The target is an ester cyclase.

Target sequence: MNEPSQATATASMYKQYIACLNARAWNELSEFVAADVIHNGRPLGVDGYRAMLEENFRDIPDLHFNADLVVANESHVASRLRFDCTPVQEFLGVPVNGRRVVFHEHAFYTLREGKIAEVFSLIDKTAVEAQVRP

Starting nanobody, with both chains numbered sequentially and not by an antibody scheme: QVQLQESGGGLVQPGGSLRLSCAASGSFSRILLMGWYRQAPGKQREQVATITSRGYIYYADSVKGRFTISRDNAKNTVYLQMNSLKPEDTAVYYCNAMPDIDDDYMEDSWGQGTQVTVSS

Predicted structure:
Amino acid sequence: MNEPSQATATASMYKQYIACLNARAWNELSEFVAADVIHNGRPLGVDGYRAMLEENFRDIPDLHFNADLVVANESHVASRLRFDCTPVQEFLGVPVNGRRVVFHEHAFYTLREGKIAEVFSLIDKTAVEAQVRP
Amino acid sequence: QVQLQESGGGLVQPGGSLRLSCAASGSFSRILLMGWYRQAPGKQREQVATITSRGYIYYADSVKGRFTISRDNAKNTVYLQMNSLKPEDTAVYYCNAMPDIDDDYMEDSWGQGTQVTVSS
């Protein structure tokens, strides 16, 4: 009889976090994100993290998080997220302006006490630029 | 693997009501998120209503107060009660489900869609 590995439990927590984002379940965000979370070196805290996410959904109304690769252990997650969406105005300094773009985000997450405490995120801006070039 | 079967679409007059249902079947431990999206011709798919396994509910602003989502966890079935329907609600409605991890980290499952048409 085998219990789920810590890596499996961490990956399940991460998928639940992604479901929370896709459901826009902001009142549940603190179940997954530490109160003092740091995002790309900025100490946003969970309230600032929520505000950032709410802004992303306003800028990209059809935003949907697709985690197509997840690697996890007991203290970290690495994720490749695929987006196929339509930013309504400027996105990452690129004048997308209602055009459909496909791009990826690569992110590393450090967990503390089962919650996301730090996020290092990089979005493939080059892919976005290439799709809106005249 | 999750299969989704929608039902309940159809033709209705403005102000009328329809109830959509979507049953999930297949191999999964649990379903973390179920919901409804819609797509009208020439438009992008939009999120209409979603419900998590913990009972958190989201509604698009355009349907708040008119649509009610509910979920039967024992049957793995989600429902969308659509009242006070408007011509703007005309679309194909797609069921979406996000299962928990069983084997891999696959994308959400989507139904084939059910047509809702609101016309006078």

Every structure and effect on binding below is a model's prediction, presumably a reasonable guess, and none has been measured.

The first variant changes L to K at position 32, T to I at position 50 and Y to F at position 105. Predicted binding is weaker, and the starting design remains the current lead. The model finds no reliable placement for this variant. In the starting design, L32 in CDR1 rests against the target's K15 and Q16, while T50 and Y105 only graze the surface. A lysine beside K15 could be repelled, though the other edits may share the blame.

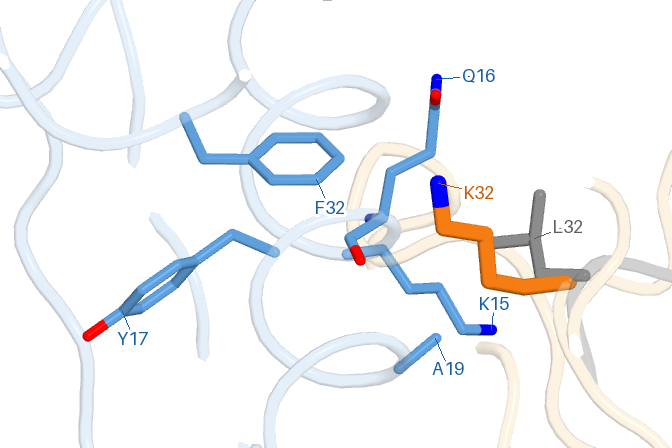
L to K at position 32, overlaid on the earlier pose near target K15 and Q16, with the old side chain gray, the new one orange and target residues blue. Here and below, any dashes link polar atoms that lie close in one sampled model; the text follows the consensus of the predictions, so the two can differ.

The next variant makes two edits in CDR2, T to V at position 50 and Y to M at position 56. It comes out ahead in the prediction and becomes the current lead. Valine has a methyl where threonine has a hydroxyl, and it now packs on the target's A23, a plausible nonpolar match. M56 gives up tyrosine's hydrogen bond to the target's R24 backbone but still lies against A25 and E28. The binder's framework also engages, with Y37 meeting target H64 and R45 bonding to the backbone of target D84, although R45 also nears the like-charged R100.

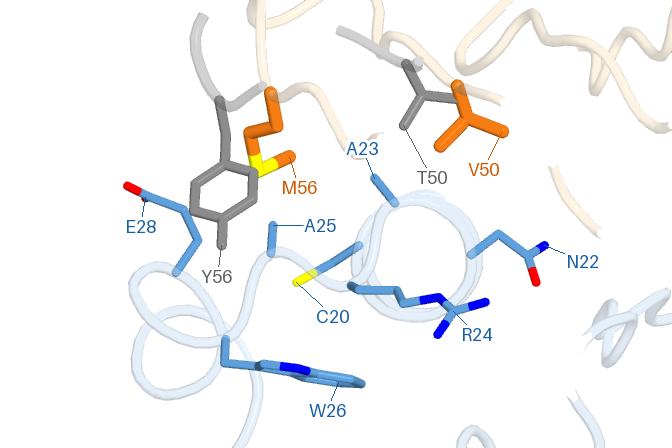
Y to M at position 56 and T to V at position 50, with target A23, R24, A25 and E28.

Changing L to E at position 32, L to Y at position 33 and Y to H at position 105 is predicted to impair binding severely. No dependable complex emerges, so the edits are dropped. The binder's leucines cover a helical patch formed by the target's K15, Q16, A19, N22 and A23, and a charge or a bulky ring may fit it poorly. Histidine may also fail to reproduce the hydrogen bonding of binder Y105 to the backbone of target A67 and D68.

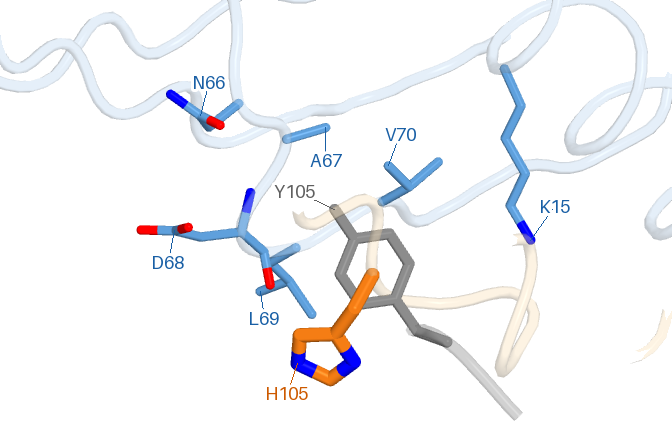
Y to H at position 105, with target A67, D68 and V70.

A variant with L to I at position 32 and N to S at position 96 underperforms in silico and is set aside. I32 keeps the contacts with target K15 and Q16 and adds A19. In CDR3, N96 only brushed target H64, and the shorter serine makes no lasting contact. The binder's Y105 also stops packing on target D68. The cost may therefore lie in CDR3, but the edits are not separated.

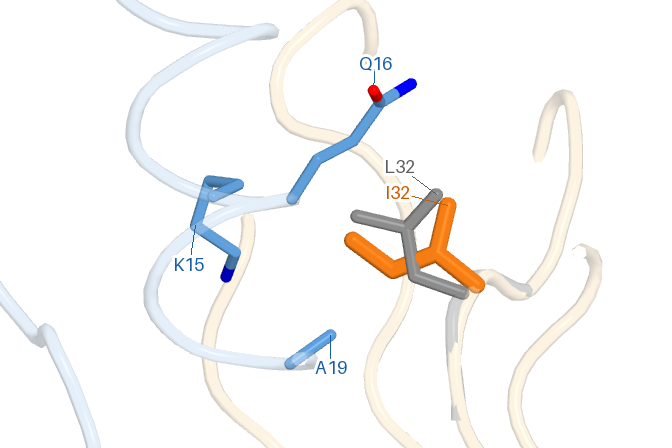
L to I at position 32, with target K15, Q16 and A19.

With I to N at position 57 and D to N at position 100, predicted binding is much weaker, and the current lead stands. The model cannot settle on a pose. Binder I57 scarcely reaches target A23, whereas D100 in CDR3 hydrogen-bonds to target S12. Asparagine can hydrogen-bond too, so the contacts alone do not explain the result. The lost negative charge near target K15 may matter.

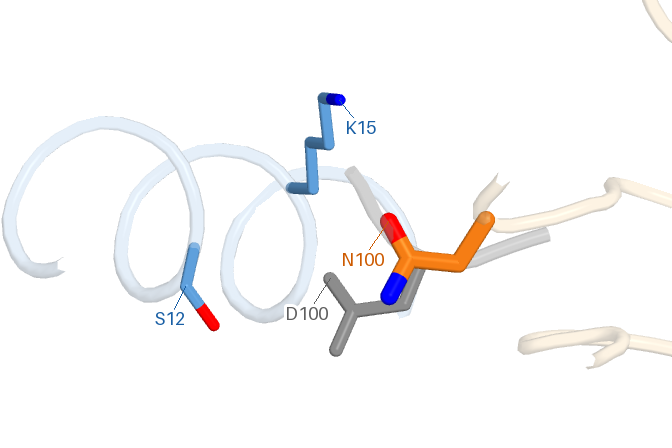
D to N at position 100, with target S12 and K15.

Next come L to I at position 32, Y to G at position 105 and E to D at position 107. The combination is predicted to be advantageous and becomes the current lead. I32 packs on target K15, and G105 gives up the tyrosine's contacts with the target strand around D68. D107 hydrogen-bonds to target N66, despite sitting near the like-charged D68. Since I32 also appeared in a variant that fell behind, the benefit may come from CDR3, where glycine could let the loop settle differently.

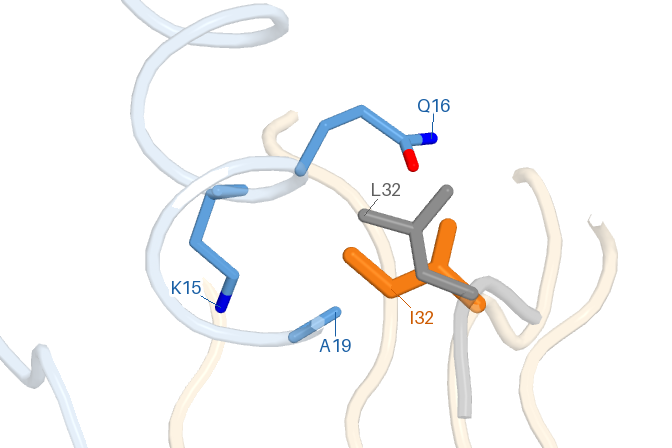
L to I at position 32, beside target K15, Q16 and A19.

Another variant changes Y to W at position 58, I to V at position 101 and D to N at position 108. It comes out far behind in the prediction and is not kept. W58 still covers target A23 and R24 but lacks tyrosine's hydrogen bond to R24. V101 trades target V70 for S12. Binder D108 was hydrogen-bonded to target H64 and N66, which N108 hardly reaches, and the bond from binder D107 to N66 disappears too. Loosening both CDR2 and CDR3 at once could account for the drop.

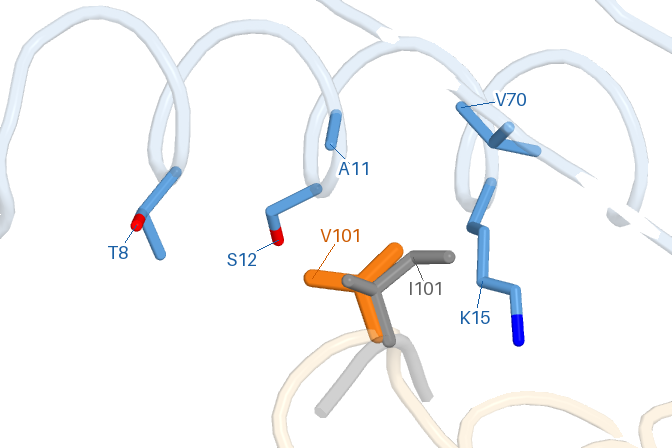
I to V at position 101, with target A11, S12, K15 and V70.

Replacing D with R at position 100 and I with W at position 101 is predicted to be very damaging, and the current lead is unchanged. No credible pose is found. These CDR3 positions face the target's A11, S12 and K15. Arginine would bring positive charge toward K15, and tryptophan may crowd the space that isoleucine fills beside target V70.

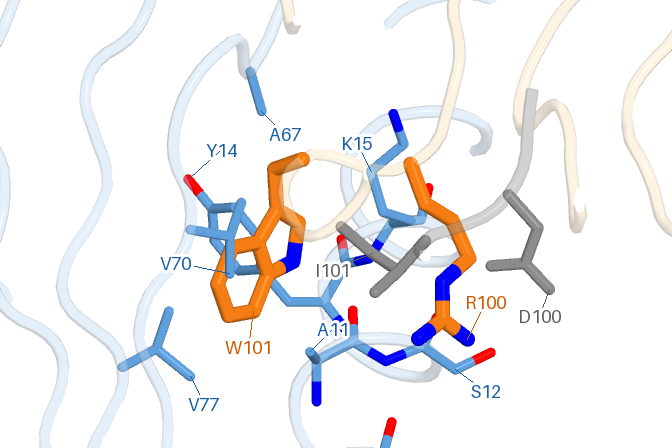
D to R at position 100 and I to W at position 101, overlaid on the earlier pose near target A11, S12, K15 and V70.

The following variant carries T to S at position 52, Y to F at position 58 and D to Y at position 100. It underperforms badly in silico and is discarded, with no trustworthy placement. Each edit removes something useful: the branched shape of binder T52 against target A19, the hydroxyl of Y58 that can bond to target R24, and the carboxylate of D100 beside target S12. Any of these losses could contribute.

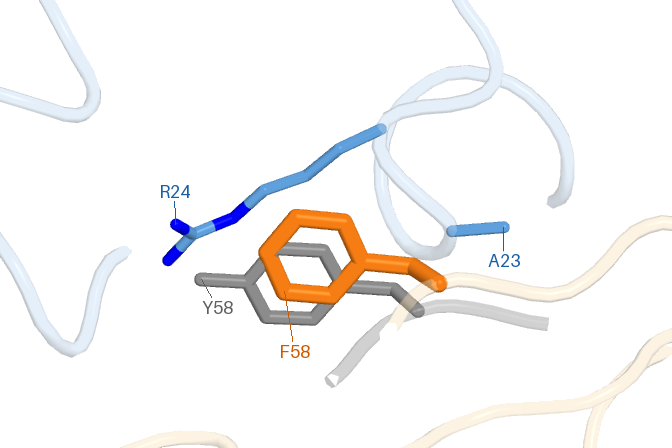
Y to F at position 58, with target A23 and R24.

Three CDR3 edits follow: N to K at position 96, I to S at position 101 and D to N at position 107. Predicted binding is stronger, and this variant becomes the current lead. The longer K96 packs on target H64, while S101 retains only target A11. N107 leaves the interface, giving up the bond to target N66 but removing a negative charge beside D68. Binder D108 now lies against target R82, though also near D68, and framework W110 bonds to the backbone of target D84. Hydrogen bonds from binder D100, M106 and D108 to target S12, K15 and H64, respectively, are lost. The gain may reflect a better overall seating of the loop.

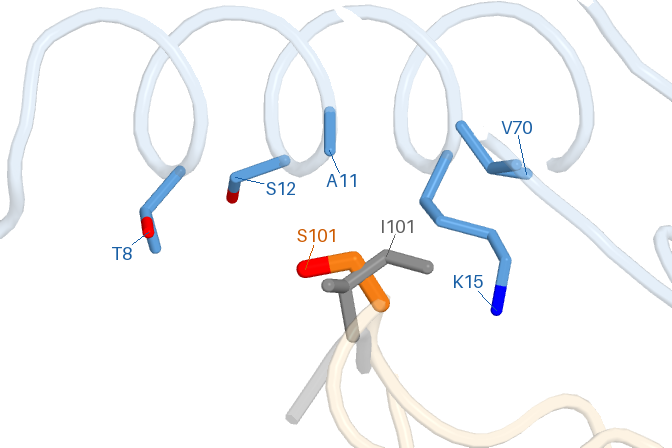
I to S at position 101, with target A11, K15 and V70.

Changing V to T at position 50, M to Y at position 56 and D to E at position 103 leaves the variant far behind in the prediction, so it is dropped. The model cannot place it with confidence. Binder D103 has no stable contact to lose. Suspicion therefore falls on CDR2, where V50 covers target A23 and the flexible M56 lies across target C20, A25 and E28.

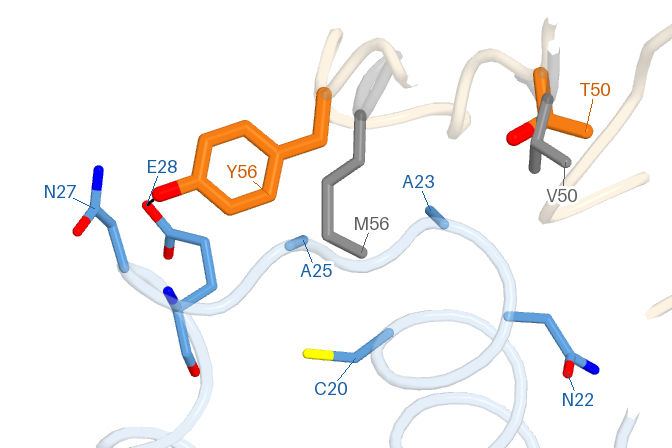
M to Y at position 56 and V to T at position 50, with target C20, A23, A25 and E28.

V to T at position 50 and M to Y at position 56 are then combined with K to N at position 96. Predicted binding is far weaker, no convincing pose forms, and the current lead holds. Besides the CDR2 packing, the contact of binder K96 with target H64 is at stake. All three residues were present in the starting design, which did have a pose, so their effect seems to depend on the rest of the binder.

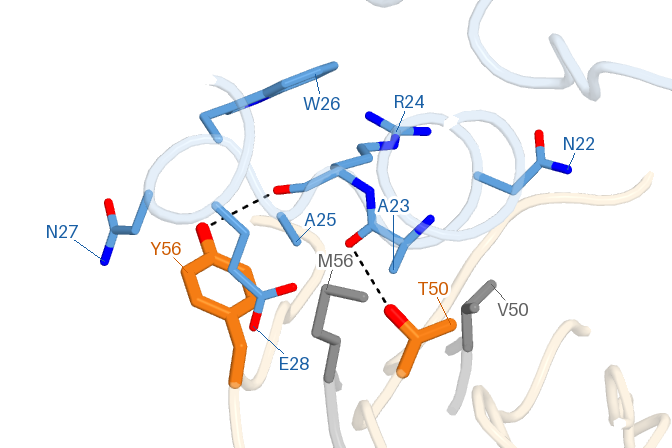
M to Y at position 56 and V to T at position 50, near target A23, A25 and E28.

A variant with V to T at position 50, M to L at position 98 and D to E at position 103 strongly underperforms in silico and is not retained. Its position on the target is unresolved. Binder M98 in CDR3 lies along the target helix at K15, I18 and A19. Branched leucine may follow that surface less well than methionine, but T50 is an equally plausible cause.

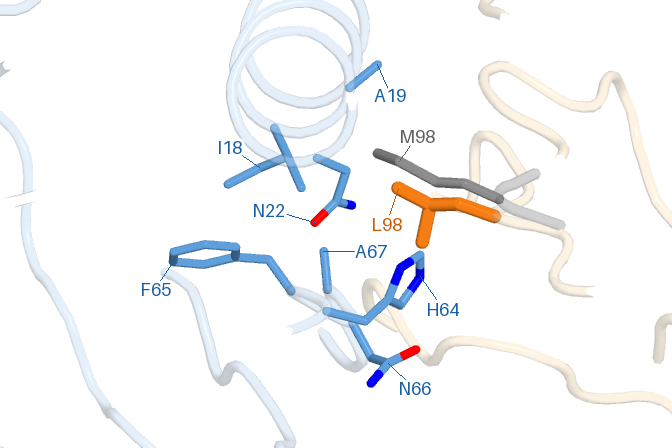
M to L at position 98, overlaid on the earlier pose near target I18, A19 and N22.

Pairing V to T at position 50 with G to E at position 105 is predicted to impair binding greatly, and neither edit is carried forward. Again the model offers no firm pose. Threonine puts a hydroxyl against the methyl of target A23. Glutamate restricts the CDR3 backbone and adds negative charge near target D68, which G105 only skims.

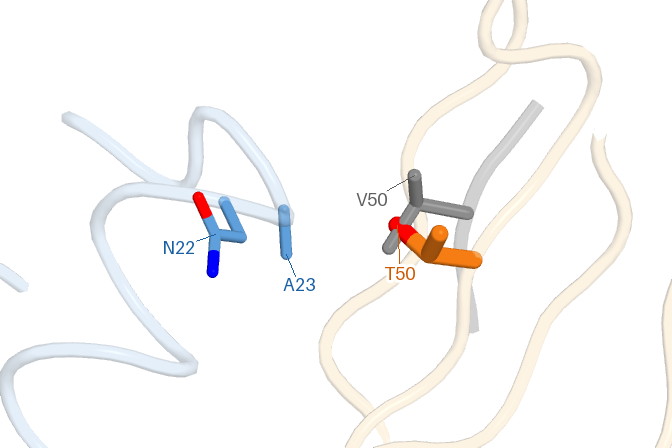
V to T at position 50, with target N22 and A23.

The next edits are I to L at position 32 and M to Y at position 56. The variant comes out far behind in the prediction and is set aside. It does adopt a pose, but a shifted one. L32 touches target K15 and Q16, and Y56 keeps target A25 and E28 but misses C20. Binder K96 gains a hydrogen bond to target H64, yet framework Y37 loses its packing on D62 and H64, and framework Q44 moves from target V88 to T86. The rigid ring may reseat the whole binder, although the edit at position 32 could contribute.

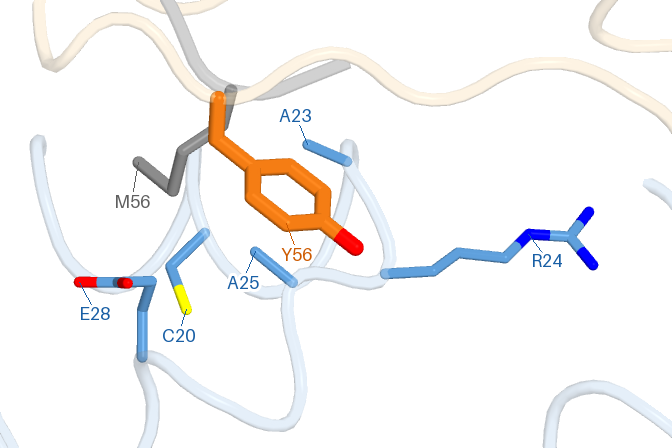
M to Y at position 56, with target C20, A25 and E28.

With V to T at position 50, M to Y at position 56 and I to T at position 57, predicted binding is much weaker, and the current lead stays. No reliable complex is obtained. Binder I57 makes no persistent contact, so the simplest reading is again poorer CDR2 packing around target A23 and A25, though an effect on loop shape is possible.

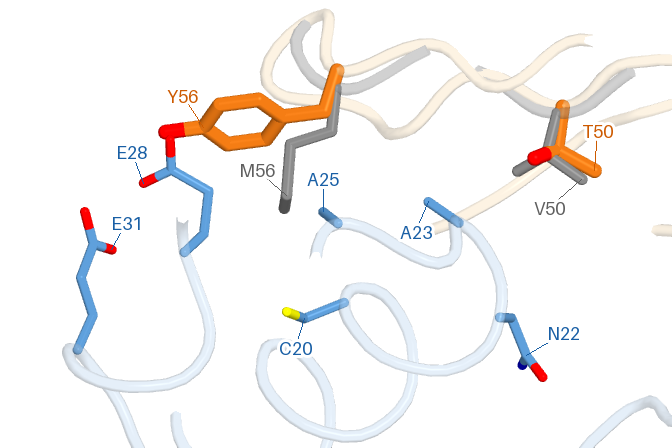
M to Y at position 56 and V to T at position 50, overlaid on the earlier pose near target C20, A23, A25 and E28.

Changing R to N at position 54, G to H at position 105 and D to K at position 108 is predicted to be highly damaging, and the variant is discarded. The model finds no stable placement. Asparagine cannot reproduce the salt bridge from binder R54 to target E31. Lysine at position 108 might suit target D68 but would face target R82, and histidine adds bulk where the loop had none.

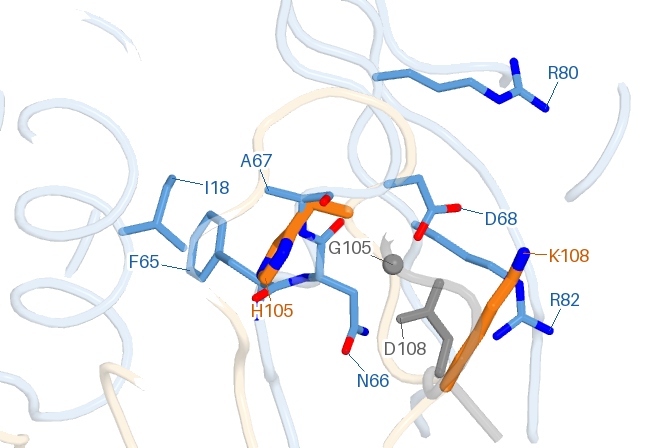
D to K at position 108 and G to H at position 105, overlaid on the earlier pose near target N66, D68 and R82.

A variant with S to R at position 53, D to E at position 100 and D to S at position 108 underperforms by a wide margin in silico and is not kept. Its pose is uncertain. Binder S53 only grazes target Q16, and D100 by now only grazes S12 and K15, so their contacts explain little. Serine at position 108 would remove the negative charge next to target R82, which may be part of the cost.

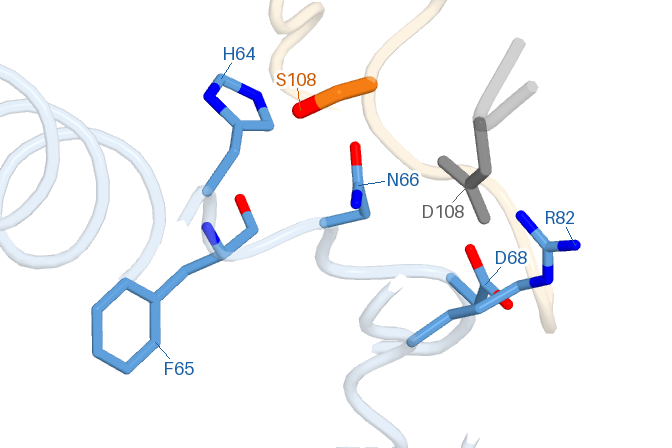
D to S at position 108, overlaid on the earlier pose near target N66, D68 and R82.

The best design overall is the current lead, which differs from the start by I32, V50, M56, K96, S101, G105 and N107. Its predicted binding is far stronger than that of the starting design, and its interface is modelled with confidence.

Final sequence: QVQLQESGGGLVQPGGSLRLSCAASGSFSRIILMGWYRQAPGKQREQVAVITSRGMIYYADSVKGRFTISRDNAKNTVYLQMNSLKPEDTAVYYCKAMPDSDDDGMNDSWGQGTQVTVSS

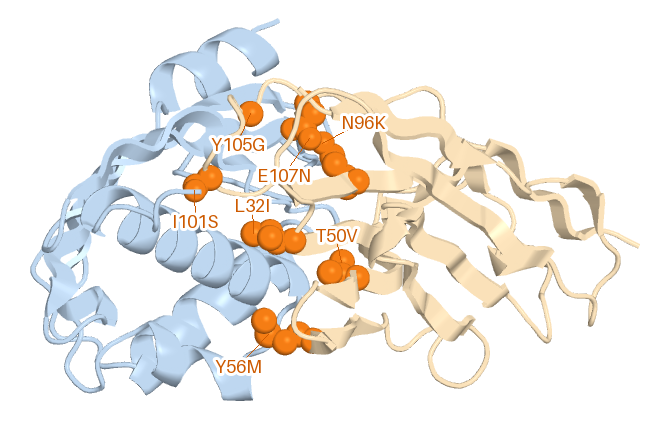
The final complex, with the target pale blue, the binder pale orange and the side chains that differ from the start as orange spheres.

Since every variant combines edits, the preferences at individual positions are inferences. Along the target surface from K15 to A25, the predictions favor nonpolar side chains of moderate size in the binder: I32 on K15, L33 on A19, V50 on A23, M56 across C20 and A25, and M98 on I18 and A19. Polar contacts border this patch, with binder R54 paired to target E31, and Q47 and Y58 hydrogen-bonded to target R24. A second patch spans the target's D62, H64, R82 and D84. There the predictions favor Y37 and a long K96 against H64, a positive R45 between D62 and D84, an acidic D108 beside R82, and W110 against D84. They also favor a small S101, a flexible G105 and a neutral N107, at least in combination.

The predictions argue against a charge at binder position 32, a return to T50 or Y56, and losing the hydroxyl of Y58. Every variant that replaces binder D100 or D108 also falls far behind, so both aspartates are best kept, even though D100 makes little direct contact in the final model.